# Substitutions in a minibinder against phosphopantetheine adenylyltransferase

The target is phosphopantetheine adenylyltransferase.

Target sequence: MSKKAIYPGTFDPFTNGHLDVLERALNIFEHVDVVLAENSQKQTLFSVEERFDMVREVVRDLPNVSVDVLREGLLADYARQAGASAIVRGVRQVKDFEYEFQMSLLNRHLYPEVTTVFLMPNVKYTYVASTIIREVSMLGGDVSKFVHPYVLDQLSRKRAERRAH

Starting binder sequence: MRRVIVTVRRVAGIPFRLVMIYDDDDPDGRLPAVVAVTNTKGLAERIRAARTERELFDVLIEAQQQPPSAADQDTSGDRILATVRLRLRN

All structures and outcomes described here are computational predictions, and none has been tested experimentally.

## L31->H, V34->W and R54->Y

The variant combining L31->H and V34->W in the binder's third strand with R54->Y in its second helix scores below the starting design. Neither design is placed on the target with confidence, so contacts cannot explain the effect of these ring-bearing side chains. The starting design remains the current lead.

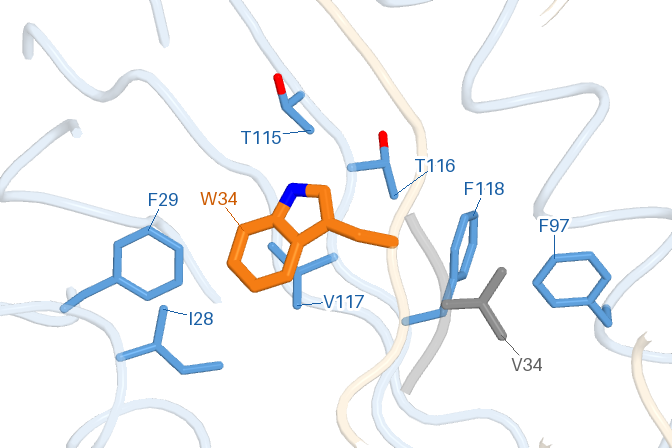
V34->W is shown near target residues including F97, V117 and F118, with the old side chain in gray, the new one in orange and the target's residues in blue. The close-ups each come from a single predicted structure, whose polar contacts are dashed; the text follows the consensus of the predictions, so the two can differ.

## V34->E

On its own, V34->E is predicted to be damaging. Glutamate is charged and generally favors strands less than valine does, either of which could matter, but no dependable pose is available to show its surroundings. The substitution is dropped.

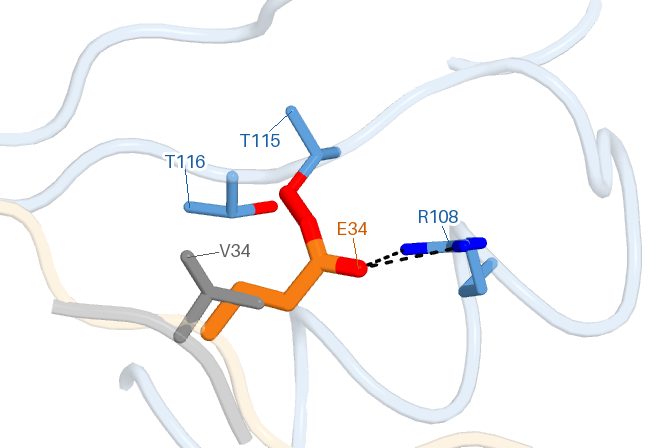
V34->E is shown with target R108, T115 and T116, with the old binder overlaid on the new pose.

## L31->D

With L31->D, the binder is predicted to bind more weakly than the current lead. A hydrophobic side chain in the third strand becomes short and acidic. The binding mode stays uncertain, so no particular contact accounts for the decline, and leucine is retained.

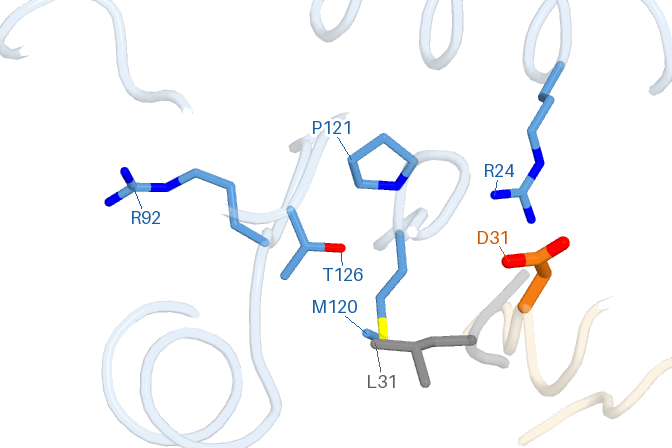
L31->D is shown with target R24, R92, M120, P121 and T126.

## V34->Q and Q65->A

Pairing V34->Q with Q65->A gives a variant that scores below the current lead. The binder gains a polar amide on its third strand and loses one from its second helix. There is no reliable pose to interpret, and both substitutions are set aside.

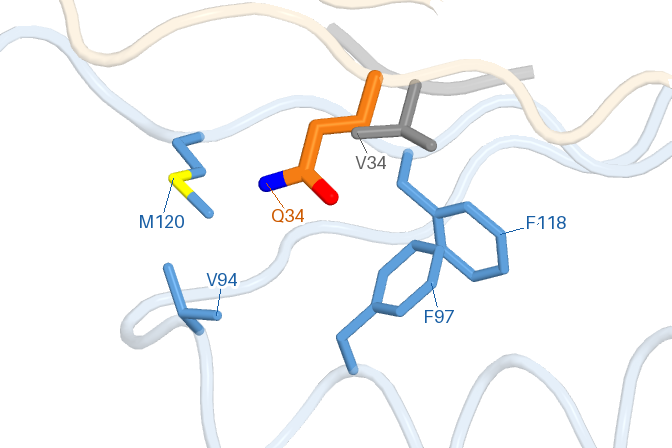
V34->Q appears alongside target V94, F97, F118 and M120.

## V35->Y

The single substitution V35->Y is predicted to be damaging. Tyrosine generally suits strands, so its bulk or its hydroxyl may be the difficulty, although the complex is too uncertain to establish this. The binder keeps V35.

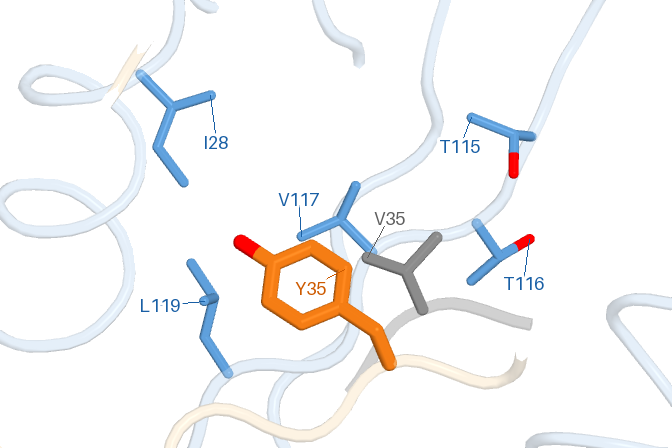
V35->Y is shown with target I28, T115, T116, V117 and L119.

## A33->W, A36->Y and F57->L

A variant carrying A33->W, A36->Y and F57->L is predicted to bind more weakly than the current lead. Two small side chains in the third strand become large aromatics, while the second helix loses an aromatic ring. Placement on the target remains unresolved, the effects cannot be separated, and none of the substitutions is kept.

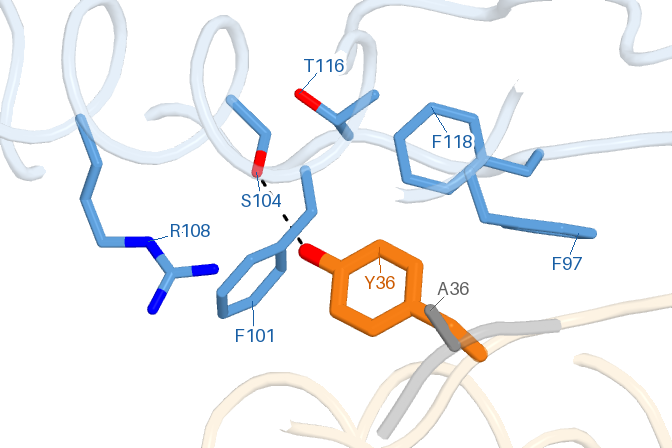
A36->Y is shown near target residues including F97, F101 and F118, with the old binder superimposed on the new pose.

## L18->A

L18->A, in the binder's second strand, is predicted to be tolerated, scoring about level with the current lead. Since neither design has a well-defined pose, this says little about what leucine could contribute to a formed interface. The current lead is unchanged and keeps L18.

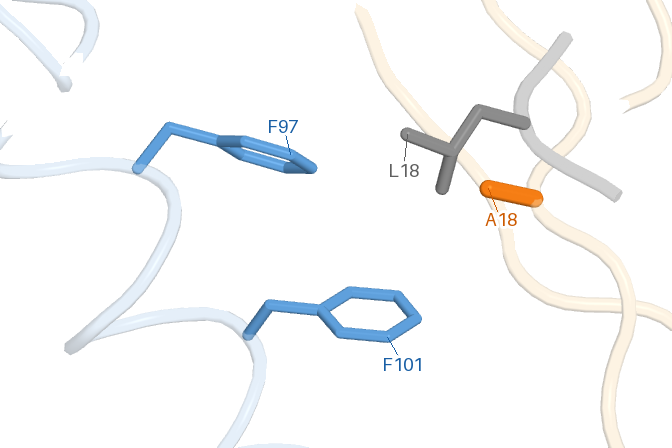
L18->A is shown with target F97 and F101.

## L31->E, E62->F and Q65->R

Together, L31->E, E62->F and Q65->R score below the current lead and are discarded. They put an acid on the third strand and make the second helix more positive, without yielding trustworthy contacts. Histidine, aspartate and glutamate at binder position 31 all accompany a decline, which suggests a preference for leucine, though only aspartate is tested alone.

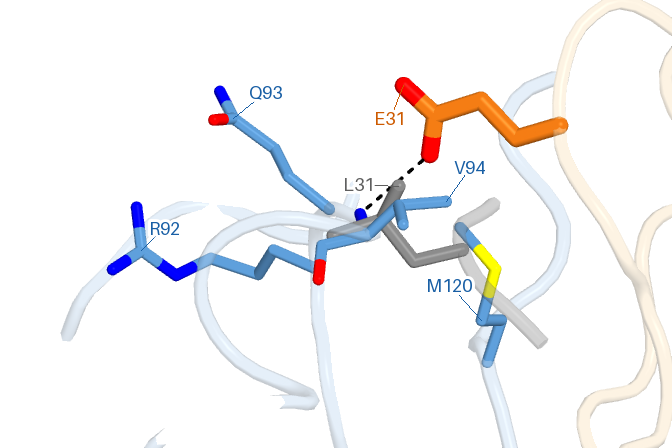
L31->E is shown with target R92, Q93, V94 and M120, with the old binder overlaid on the new pose.

## I14->Q and V34->I

The combination of I14->Q, in a binder loop, and V34->I, in the third strand, is predicted to be damaging. One makes a hydrophobic position polar, and the other enlarges a branched side chain by one carbon. With the pose still unsettled, either could be responsible, and the starting design remains the current lead.

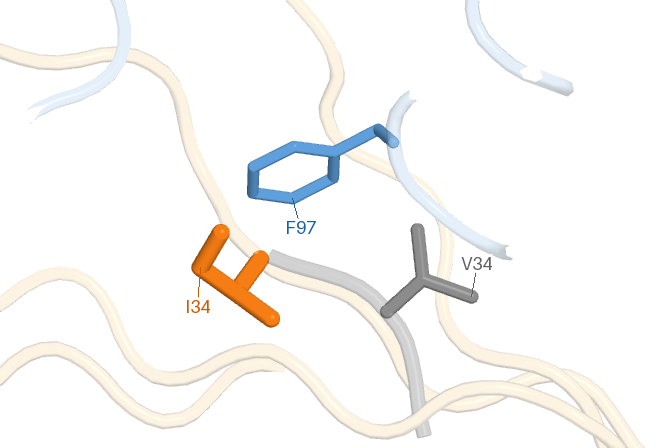
V34->I is shown with target F97, with the old binder superimposed on the new pose.

## Q64->D

The variant with Q64->D in the second helix scores far above the current lead. Whereas the glutamine-bearing design has no reliable placement, this one adopts a confident pose. Binder D64 forms a salt bridge with target R108, and it both hydrogen-bonds to and rests against target T115.

A short carboxylate plausibly suits this site because it can pair with the arginine's positive charge while accepting a hydrogen bond close by. Neutral glutamine offers no such charge pairing. In the resulting complex, the binder's third strand pairs with the target strand containing F118, and its second helix lies against target I28, F29, T115 and V117. This variant becomes the current lead.

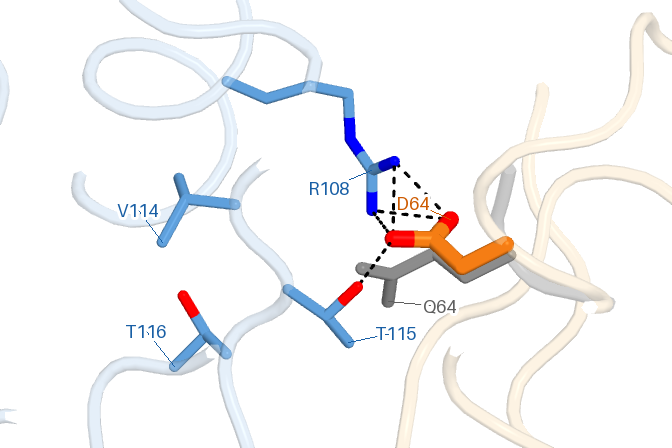
Q64->D is shown with target R108, V114, T115 and T116.

## F57->N

With F57->N, the binder is predicted to bind far more weakly. In the current lead, F57 extends from the second helix to meet target I28 and V117. With asparagine there, the complex can no longer be modelled confidently. A small polar amide is probably a poor cover for these hydrophobic side chains, and binder D64 appears unable to hold the pose without that packing. F57 is retained.

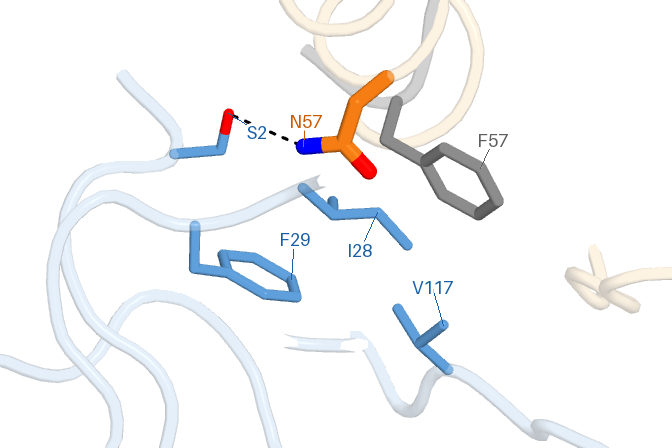
F57->N appears alongside target S2, I28, F29 and V117.

## I61->W

I61->W, one turn along the same helix, is predicted to be severely damaging. Isoleucine sits against target F29 and T115. With tryptophan the pose shifts, and the new residue instead contacts target M1 and S85 and hydrogen-bonds to the backbone of target S85 and E113.

The likely explanation is that the indole ring is too large for the space isoleucine fills. The new contacts do not compensate, nor does losing a close approach between the like charges of binder R30 and target R24. The binder keeps I61.

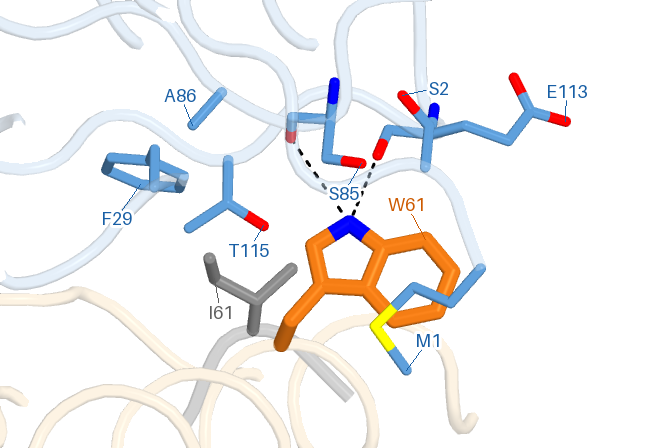
I61->W is shown near target residues including M1, F29, S85, E113 and T115.

## D28->M and D64->A

A variant with D28->M in a loop and D64->A in the second helix scores below the current lead. Binder position 28 stays peripheral: aspartate grazes target V123, and methionine makes only marginal contact with target N122, V123 and K124. Binder A64 makes a backbone hydrogen bond to target R108 but lacks the salt bridge and the interactions with target T115. Binder R54 also loses its hydrogen bond to the backbone of target L26.

Removing the carboxylate at position 64 is the more plausible cause, given the effect of Q64->D alone, although this pair does not isolate it. Neither substitution is kept.

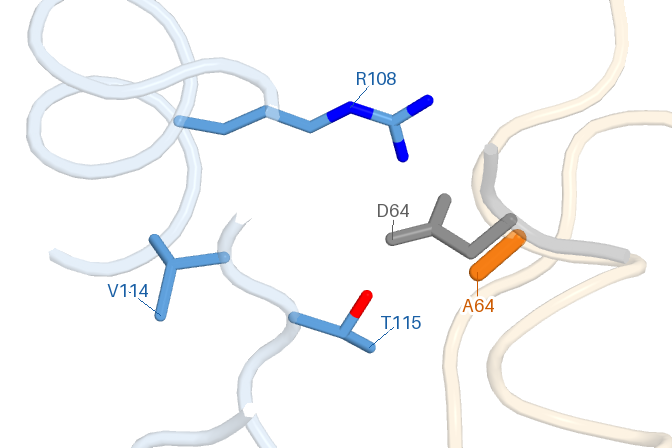
D64->A is shown with target R108, V114 and T115.

## R54->Q

R54->Q is predicted to make the design bind more weakly. From the second helix, arginine hydrogen-bonds to the backbone of target L26 and I28 and lies against target I28 and E30. Glutamine preserves only the packing with I28.

These target residues lie where a helix gives way to a loop, a setting that often exposes backbone carbonyls. The long, positive arginine probably serves them better than the shorter, neutral glutamine, and it may also complement target E30. R54 stays.

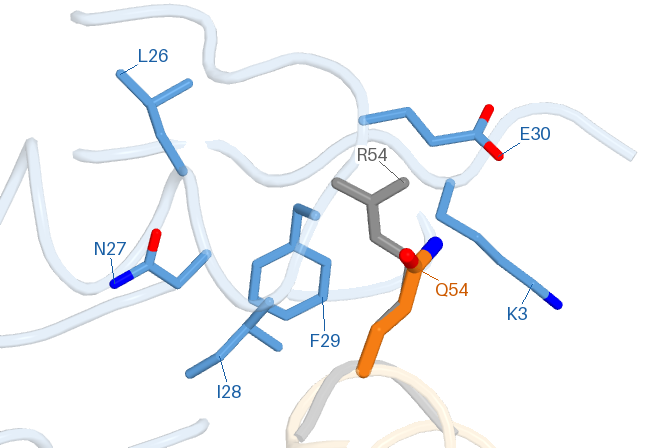
R54->Q is shown near target residues including L26, I28, F29 and E30.

## V34->I and E53->Q

Combining V34->I with E53->Q is predicted to be advantageous. Like valine, binder I34 contacts target F97 and F118 and shares a main-chain hydrogen bond with F118. In the second helix, binder E53 rests against target I28, whereas Q53 only brushes target N27 and I28. The close approach of binder R30 to target R24 also disappears.

Isoleucine may fill the aromatic patch more fully, and reduced charge repulsion may help, but the contacts do not single out a cause. V34->I also occurs in the lower-scoring variant with I14->Q, so the accompanying substitution or the background seems to matter. Both V34->I and E53->Q are carried into the current lead.

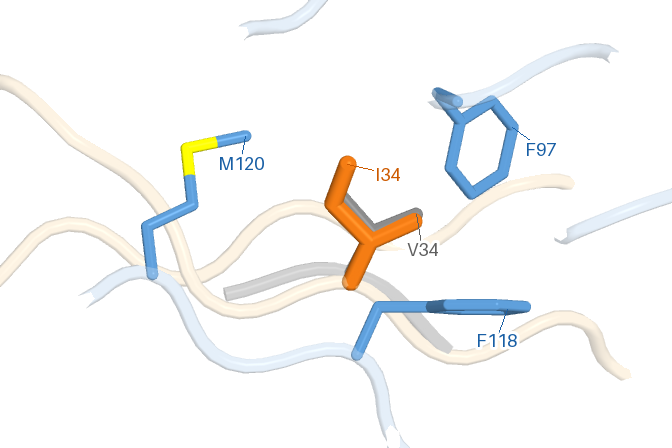
V34->I is shown with target F97, F118 and M120.

## F16->R

The loop substitution F16->R scores above the current lead. Phenylalanine contacts L105 and R108 on a target helix, while arginine lies against F101 and L105 of that helix. Elsewhere, binder R30 gains contact with target V123, binder D64 adds a backbone hydrogen bond to target R108, and binder Q65 comes to rest against target E113.

Arginine's aliphatic stem can preserve hydrophobic packing, and its charged end may interact favorably with the ring of target F101. The benefit could equally arise from the adjustments elsewhere in the interface. R16 is carried forward.

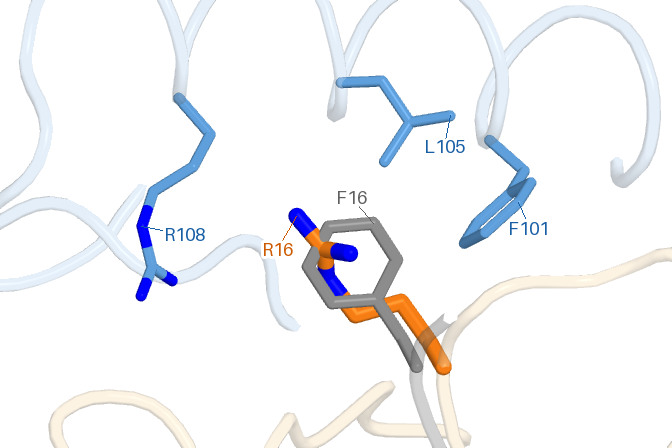
F16->R appears alongside target F101, L105 and R108.

## D28->Q, R30->L and P32->I

With D28->Q in a loop and R30->L and P32->I in the third strand, the binder is predicted to bind more tightly. Binder D28 grazes target V123, whereas Q28 has no persistent partner on the target. Binder R30 contacts target M120, N122 and V123 and hydrogen-bonds to target T126, while L30 keeps only the V123 contact. Binder position 32 retains its main-chain hydrogen bond with target M120, and binder I34 gains packing against that methionine.

Replacing proline with a strand-favoring isoleucine may make the strand more regular, and leucine is a reasonable hydrophobic partner for target V123. No substitution can be credited individually, and all three are kept.

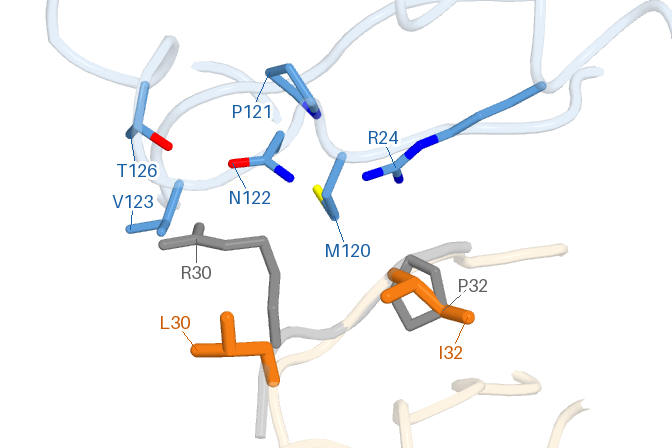
R30->L and P32->I are shown with target R24, M120, P121, N122, V123 and T126.

## The final design and what the target favors

The best design in the series carries F16->R, D28->Q, R30->L, P32->I, V34->I, E53->Q and Q64->D. It scores far above the starting design, and its interface is predicted with confidence.

Final binder sequence: MRRVIVTVRRVAGIPRRLVMIYDDDDPQGLLIAIVAVTNTKGLAERIRAARTQRELFDVLIEADQQPPSAADQDTSGDRILATVRLRLRN

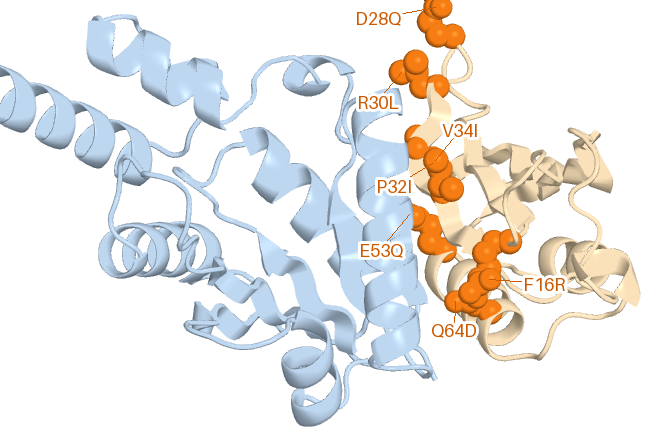
The whole final complex is shown with the target in pale blue, the binder in pale orange and the side chains that differ from the start as orange spheres.

The predictions favor a binder helix with a hydrophobic center and charged residues on either side, and single substitutions support each of its main positions. Binder position 64 favors aspartate, which engages target R108 and T115. Position 57 favors a large hydrophobic side chain such as phenylalanine against target I28 and V117, while position 61 favors the more compact isoleucine against target F29 and T115. At position 54, arginine reaches the target backbone, at I28 and F29 in the final model. Binder D58 adds a hydrogen bond to target S2, and binder Q65 bonds to target T115 and the backbone of E113, though neither is tested alone.

Beside this helix, the predictions favor a hydrophobic strand whose backbone pairs with target M120 and F118 through binder I32 and I34. The I34 side chain covers target F97, F118 and M120, and binder L30, L31, V35 and A36 meet target V123, M120, V117 and F101, respectively. Binder I14, R16 and L18 extend the interface over the target helix bearing F97, F101 and L105, with arginine preferred to phenylalanine at position 16.

The predictions argue most strongly against a small polar residue at binder position 57 and an oversized ring at position 61. They also disfavor giving up the aspartate at 64 or the arginine at 54. Acidic residues at binder positions 31 and 34 and tyrosine at 35 are disfavored too, although that evidence comes from designs whose placement on the target is uncertain.